Interviewer: The target is an allene oxide cyclase barrel-like domain-containing protein from an Actinomycetes bacterium.

Target sequence: MAISLALVTSSIAASAAANASQSTHAEVRTIVVRSVSTKVTVAKDTPPLQVFNTGDVLGVTDVLENVSRQFGRPAGAAVGSDRGSARQLADGTMRYTGTAVLPGGTVSISGVLGNAQSRLDVTGGTGAYQGVRGSLIVGDGMTPLNTYRLIFPIAA

Starting minibinder sequence: MKKLKLELEVEDDEVYITLYENGEVIQVLIFDFPLPGLRKSFLEIYLNYIEKSPELDKDSEDYKKFIKKIKKFLKELEEEIKKQ

In silico complex, binder last:
Amino acid sequence: MAISLALVTSSIAASAAANASQSTHAEVRTIVVRSVSTKVTVAKDTPPLQVFNTGDVLGVTDVLENVSRQFGRPAGAAVGSDRGSARQLADGTMRYTGTAVLPGGTVSISGVLGNAQSRLDVTGGTGAYQGVRGSLIVGDGMTPLNTYRLIFPIAA
Amino acid sequence: MKKLKLELEVEDDEVYITLYENGEVIQVLIFDFPLPGLRKSFLEIYLNYIEKSPELDKDSEDYKKFIKKIKKFLKELEEEIKKQ
């Protein structure tokens, strides 16, 4: 079973989202943070019990820190958190859904976590992130970086 | 010169894995798995991942110590499960 690889993992799929942001009217913001404290719990263990298998649901929470000055705060400063759930799929990857809390509002995220760097979808937001789309790149288990590429709706 | 180091600590039901880069902690993973079978299942998968990692220096004493500690804990978990 490849559950731990999916939980700490990523895949290399980021380049397409970066290229989609070439419009002069669309605002694109890149936010790079480090996941410094990741807690994983078991929300659901389906049979066979006590073995990670298809259908198991894990709870995931993270504390997010700046890797450079962002949000008016220095590198190393805590700037956010996230909370979500990950359901084990038949192929050993995990379906993730969750919400990041960042200065000014929230960002909604969903997608598939694999063994290498993973690209998740940004599906919306609140407050300062109202209407955003884009991607979240989750680093592999040795690179605990989360890279948000946020595409804001065009101002009216 | 990126030097990666992993350390394992287990307290009660929680498994802590600390990742260091050049002597600095850059992440702590905390797995809160009350059932010993789930802790064993996770550590088996994680050990397989770590043994295949291209980024870790497998000749280092830090790596050898980490692998030895995981294997020791897996053996303790097998004994704990047999008592249930």

All structures and binding effects here are computed, and would need experiments to confirm them.

What happens with I45M, in the binder's first helix?

Designer: It is predicted to be neutral. The isoleucine rests against target I3, whereas methionine meets target F52. Trading one hydrophobic contact for another seems to offer little, and the starting design remains the parent, the sequence on which new variants are built.

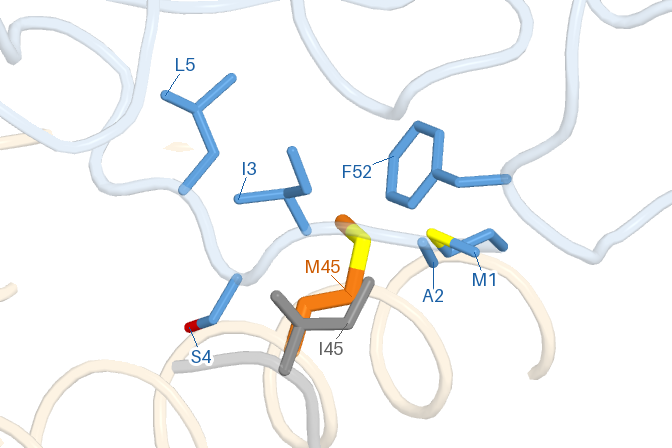
Binder substitution I45M, with the old side chain in gray, the new in orange, and target residues including I3 and F52 in blue. Only one of the repeated predictions is pictured each time, with dashes for its possible hydrogen bonds; the discussion ignores those that don't recur across predictions.

Interviewer: What about F33Y in a binder loop, together with G37T in the first helix?

Designer: Predicted binding is greatly reduced. Tyrosine keeps the phenylalanine's contacts with target V40, T41, V42 and F52. Threonine hydrogen-bonds to target Q50, as the glycine backbone does, but binder L35 loses touch with Q50 and binder L38 loses its backbone bond to it. Crowding near Q50 is plausible, though either substitution could be responsible. Neither is kept.

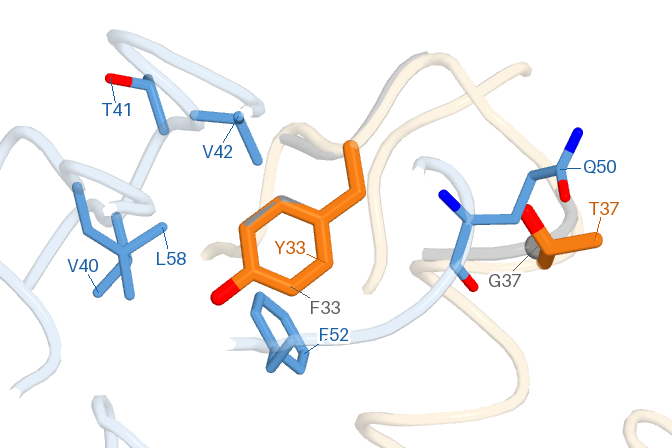
F33Y and G37T beside target V40, T41, V42, Q50 and F52.

Interviewer: And V28S in the third strand, with D32E in the following loop?

Designer: This pair is expected to hurt. Both positions retain their backbone bonds to the target strand, 28 with V36 and T38, and 32 with V40. Glutamate gains a salt bridge to target K39, but binder E14 loses its own, and binder L19 leaves target P144. The contacts don't reveal which substitution is costly.

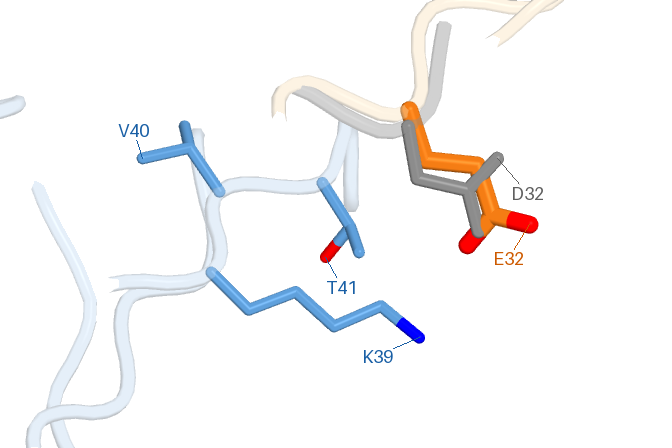
D32E alongside target K39, V40 and T41.

Interviewer: How does F33W fare with I50M, in the first helix?

Designer: The variant is predicted to be strongly deleterious. Tryptophan keeps the old ring's partners and adds a hydrogen bond to the backbone of target V40. Binder I50 only grazes target M142, and methionine has no lasting target contact. The larger ring may fit awkwardly, or methionine may unsettle the binder's fold; the contacts offer no clear explanation.

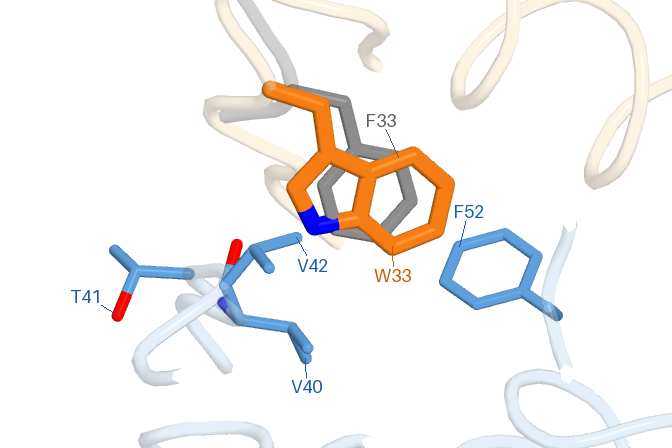
F33W with target V40, T41, V42 and F52.

Interviewer: What does F33L do alone?

Designer: It reduces predicted binding. Leucine still reaches target T41 and V42 but gives up V40 and F52, and binder L38 also loses F52. Gains elsewhere, including a salt bridge from binder D32 to target K39, don't compensate. I infer that phenylalanine's broad, flat ring covers this largely hydrophobic patch better.

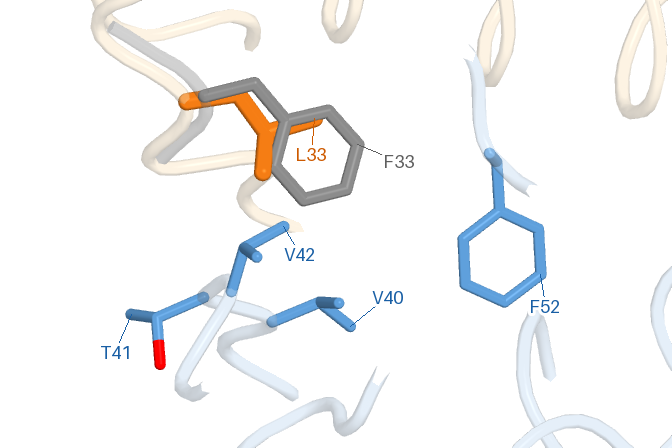
F33L shown against target V40, T41, V42 and F52.

Interviewer: Suppose L19E, in the second strand, is combined with the loop substitution L35R.

Designer: That is predicted to be deleterious. Arginine keeps the leucine's contact with target Q50, reaches target L49 and forms a salt bridge with target D45. At position 19, however, leucine lies against target M142 and P144, and glutamate retains only M142. A charge on that nonpolar surface may cost more than the bridge returns, although the effects aren't separated.

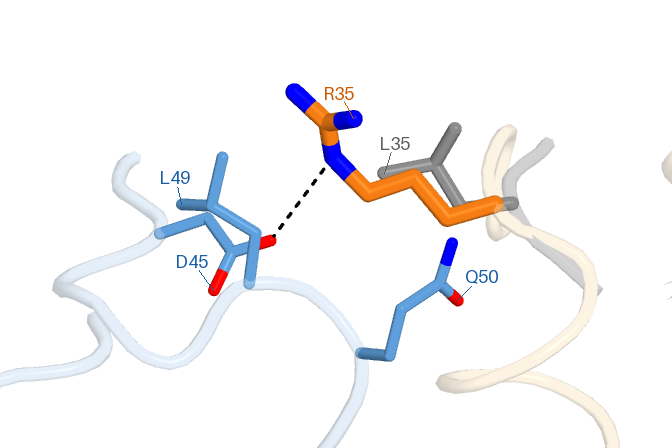
L35R near target D45, L49 and Q50.

Interviewer: What about I26K and I30L, both in the third strand?

Designer: Together they are expected to hurt. Binder I26 touches target P144 and bonds through its backbone to target R34; lysine loses both interactions and lies against R34, where the positive charges may repel. Leucine at 30 preserves the backbone bonds to target T38 and V40 and the contact with target K39, though K39 loses binder E14 and D32 as partners.

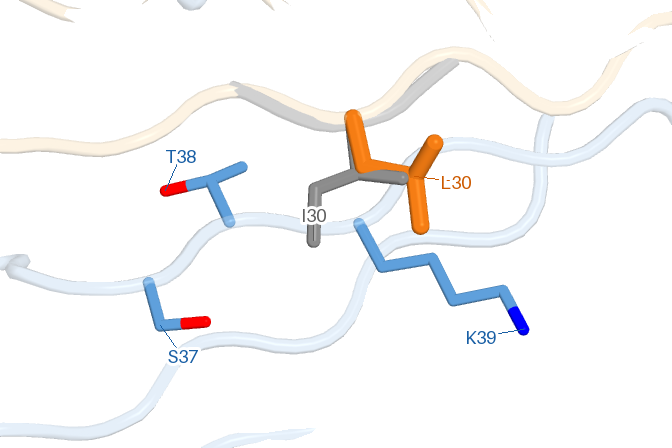
I30L next to target S37, T38 and K39.

Interviewer: And D32R with L56F, in a later loop?

Designer: Predicted binding falls sharply, so the starting design is still the parent. Arginine holds the backbone bond to target V40 but loses the aspartate's contact with target K39. Position 56 touches target M142 with either side chain. Repulsion between arginine and lysine is a reasonable suspect, without excluding a cost from L56F.

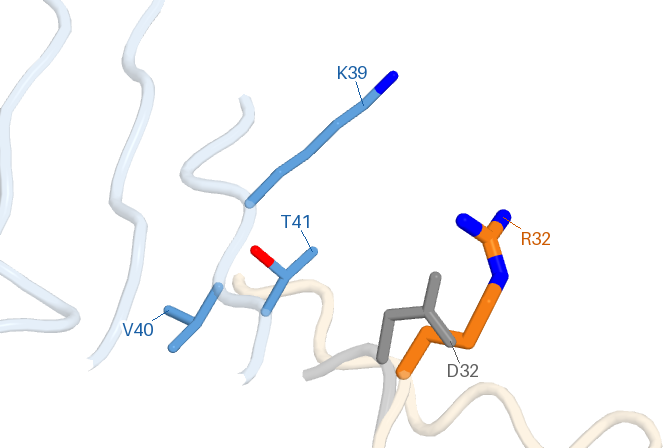
D32R with target K39, V40 and T41.

Interviewer: What comes of I26V together with L38F, in the first helix?

Designer: Predicted binding is improved, and this variant becomes the parent. Binder L38 sits among target V42, D45, Q50, V51 and F52. Phenylalanine keeps those neighbors and the backbone bond to Q50, while extending to target D56 and L58. Valine at 26 touches target R34 and P144 but lacks the old backbone bond, and binder D32 gains a salt bridge to target K39. Fuller packing by the ring is a likely contributor, though valine may share the credit.

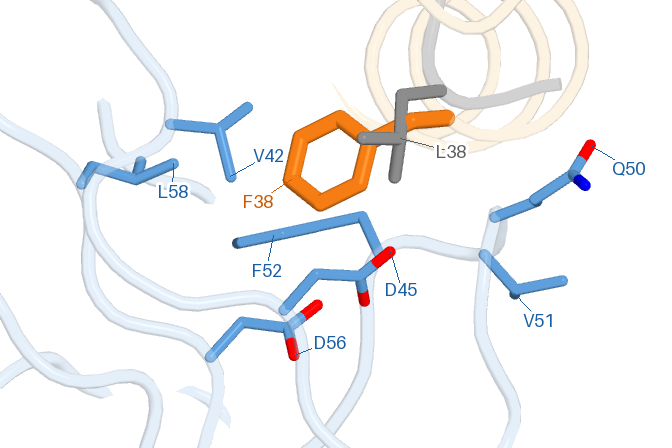
L38F among target V42, D45, Q50, V51, F52, D56 and L58.

Interviewer: How does that parent respond to I30Q?

Designer: The substitution is predicted to be deleterious. Glutamine maintains the backbone bonds to target T38 and V40 and still touches target K39, so its own contacts don't explain the result. Elsewhere, binder E14 loses K39 and binder F38 loses target L58. Isoleucine branches close to the backbone, which favors strands, and may hold this segment in shape better.

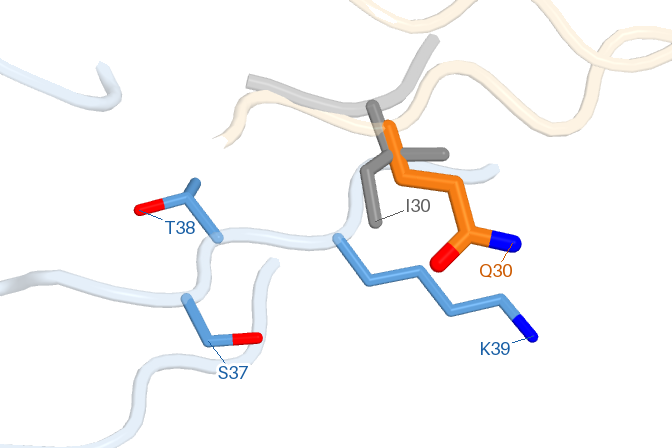
I30Q beside target S37, T38 and K39.

Interviewer: What about D32G?

Designer: It is expected to hurt badly. The backbone bond to target V40 survives, but glycine has no side chain to lie against target K39 or pair with its charge. That loss, perhaps with extra flexibility in the loop, could account for the drop.

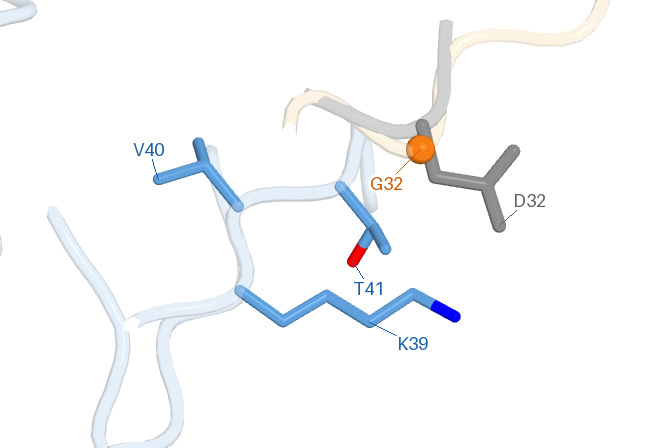
D32G near target K39, V40 and T41.

Interviewer: And I50E by itself?

Designer: Predicted binding is greatly reduced. Glutamate makes fuller contact with target M142 than isoleucine does, but the surrounding contacts rearrange: binder L19, F38 and I45 lose target P144, L58 and F52, respectively. Since I50 hardly meets the target, I suspect it supports the binder's own structure.

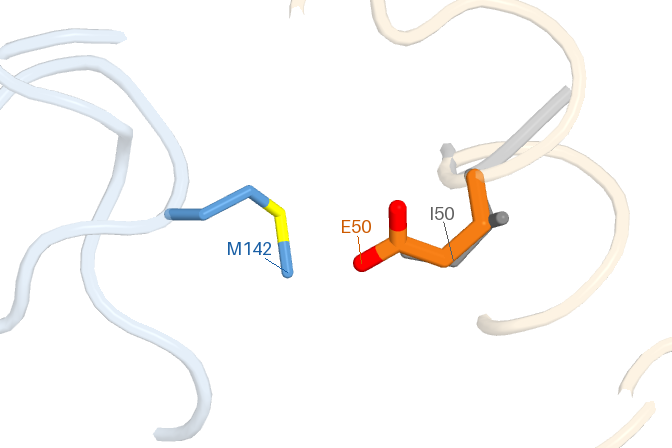
I50E and target M142.

Interviewer: What if L4I, in the first strand, accompanies the reversal F38L?

Designer: The combination is predicted to be deleterious, so F38 stays. Position 4 contacts target M142 either way, while leucine at 38 no longer reaches target D56 and L58. This supports the case for the aromatic ring, although L4I could carry a cost of its own.

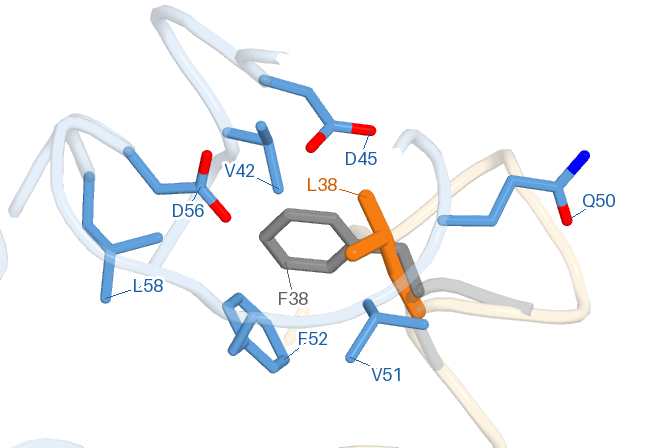
F38L with target residues including V42, F52, D56 and L58.

Interviewer: How about E14D, in the second strand?

Designer: Predicted binding is essentially unchanged, and the parent keeps E14. The shorter aspartate loses the salt bridge to target K39 and finds no consistent partner on the target. That bridge therefore looks dispensable, perhaps because binder D32 already pairs with the same lysine.

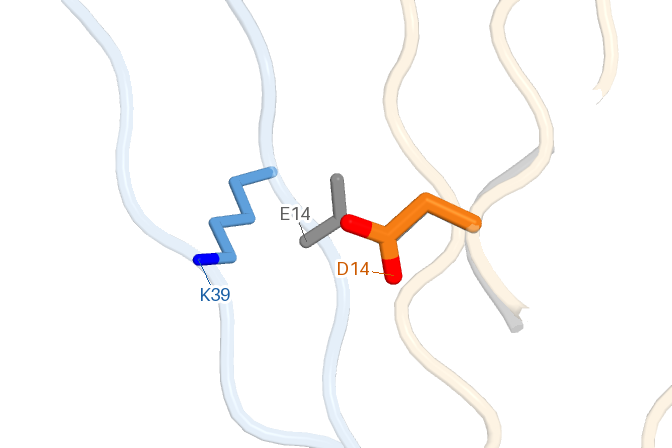
E14D and target K39.

Interviewer: What does F31V do, in the third strand?

Designer: It is expected to hurt. Both side chains touch target V40, but with valine present, binder F38 loses target V51 and L58. The bulk of F31 may help position the binder's helix against the target.

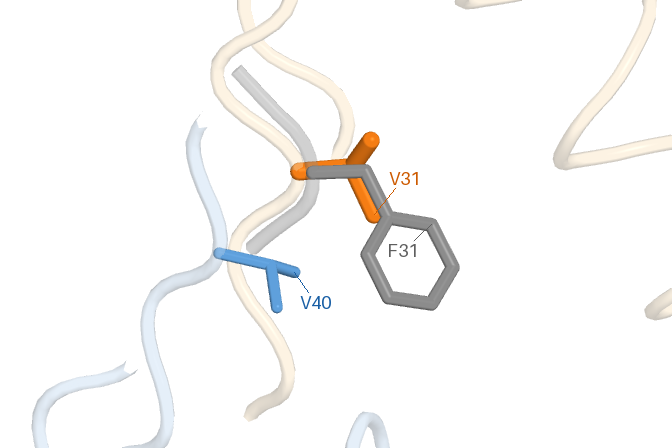
F31V beside target V40.

Interviewer: And L35D, in the loop leading to that helix?

Designer: It is predicted to be beneficial and is carried into the parent. Leucine simply leans on target Q50, whereas aspartate keeps that contact and adds a hydrogen bond. Binder F38 no longer nestles against Q50, though their backbone bond persists. A small hydrogen-bond acceptor seems well matched to the glutamine's polar character.

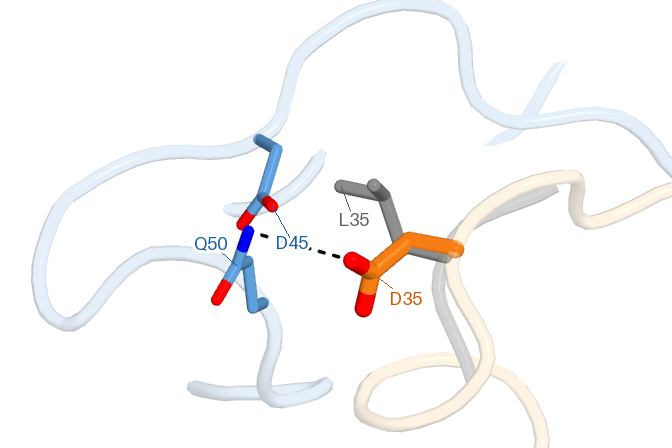
L35D near target D45 and Q50.

Interviewer: What happens with I30S and I50R together?

Designer: Predicted binding drops steeply, and neither is adopted. Serine keeps the backbone pairing but loses contact with target K39, as does binder D32, salt bridge included. Arginine at 50 lies against target G141 and M142 and bonds to the G141 backbone, while binder Y49 loses its bond there. Replacing either isoleucine alone is unfavorable in other variants, so both may contribute.

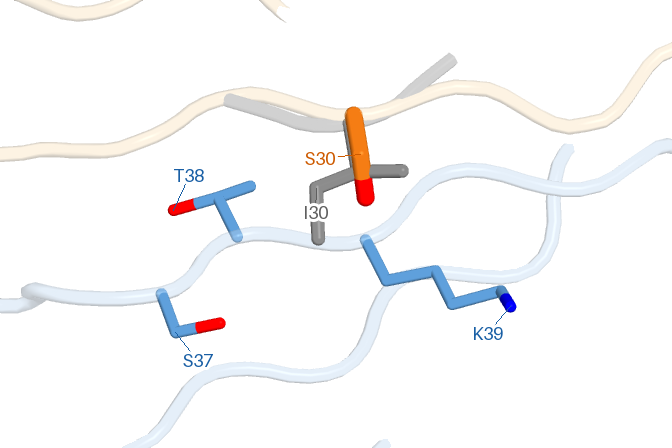
I30S alongside target S37, T38 and K39.

Interviewer: Which design comes out best overall?

Designer: The one carrying I26V, L35D and L38F. Its predicted binding is greatly improved over the start, and its interface is modelled with confidence.

Its sequence is: MKKLKLELEVEDDEVYITLYENGEVVQVLIFDFPDPGFRKSFLEIYLNYIEKSPELDKDSEDYKKFIKKIKKFLKELEEEIKKQ

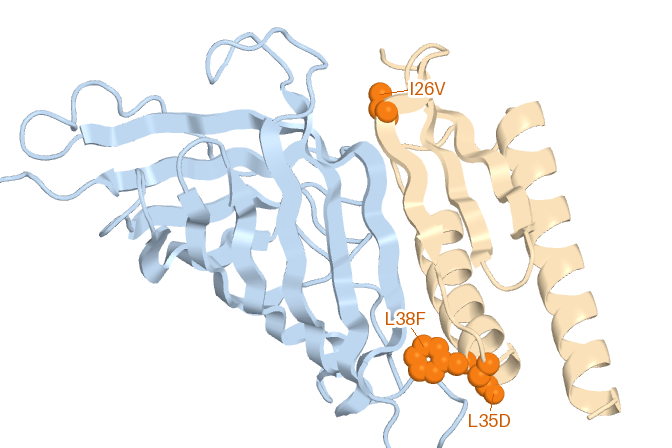
The whole final complex, with the target in pale blue, the binder in pale orange, and side chains that differ from the start as orange spheres.

Interviewer: So what does this target want from a binder?

Designer: The predictions favor a strand that pairs with target V36, T38 and V40 through the backbones of binder V28, I30 and D32. Those bonds persist in many poorer variants, so side chains matter too: isoleucine at 30, phenylalanine at 31 and 33, and aspartate at 32 facing target K39.

Beyond that strand, they favor aspartate at 35 to hydrogen-bond with target Q50 and, alongside valine at 26, phenylalanine at 38 to reach target V42, F52 and L58. At the other side of the interface, binder L4, L19 and L56 provide a nonpolar surface for target M142. Binder I50 appears worth keeping despite its minimal contact, while positions 14 and 45 tolerate conservative substitutions.

The predictions argue against shrinking the rings at 31 and 33, removing the side chain at 32, or placing a polar residue at 30 or a charge at 50. Less certainly, because the evidence comes from paired substitutions, they disfavor larger rings at 33, an acid at 19, and positive charges facing target R34 or K39.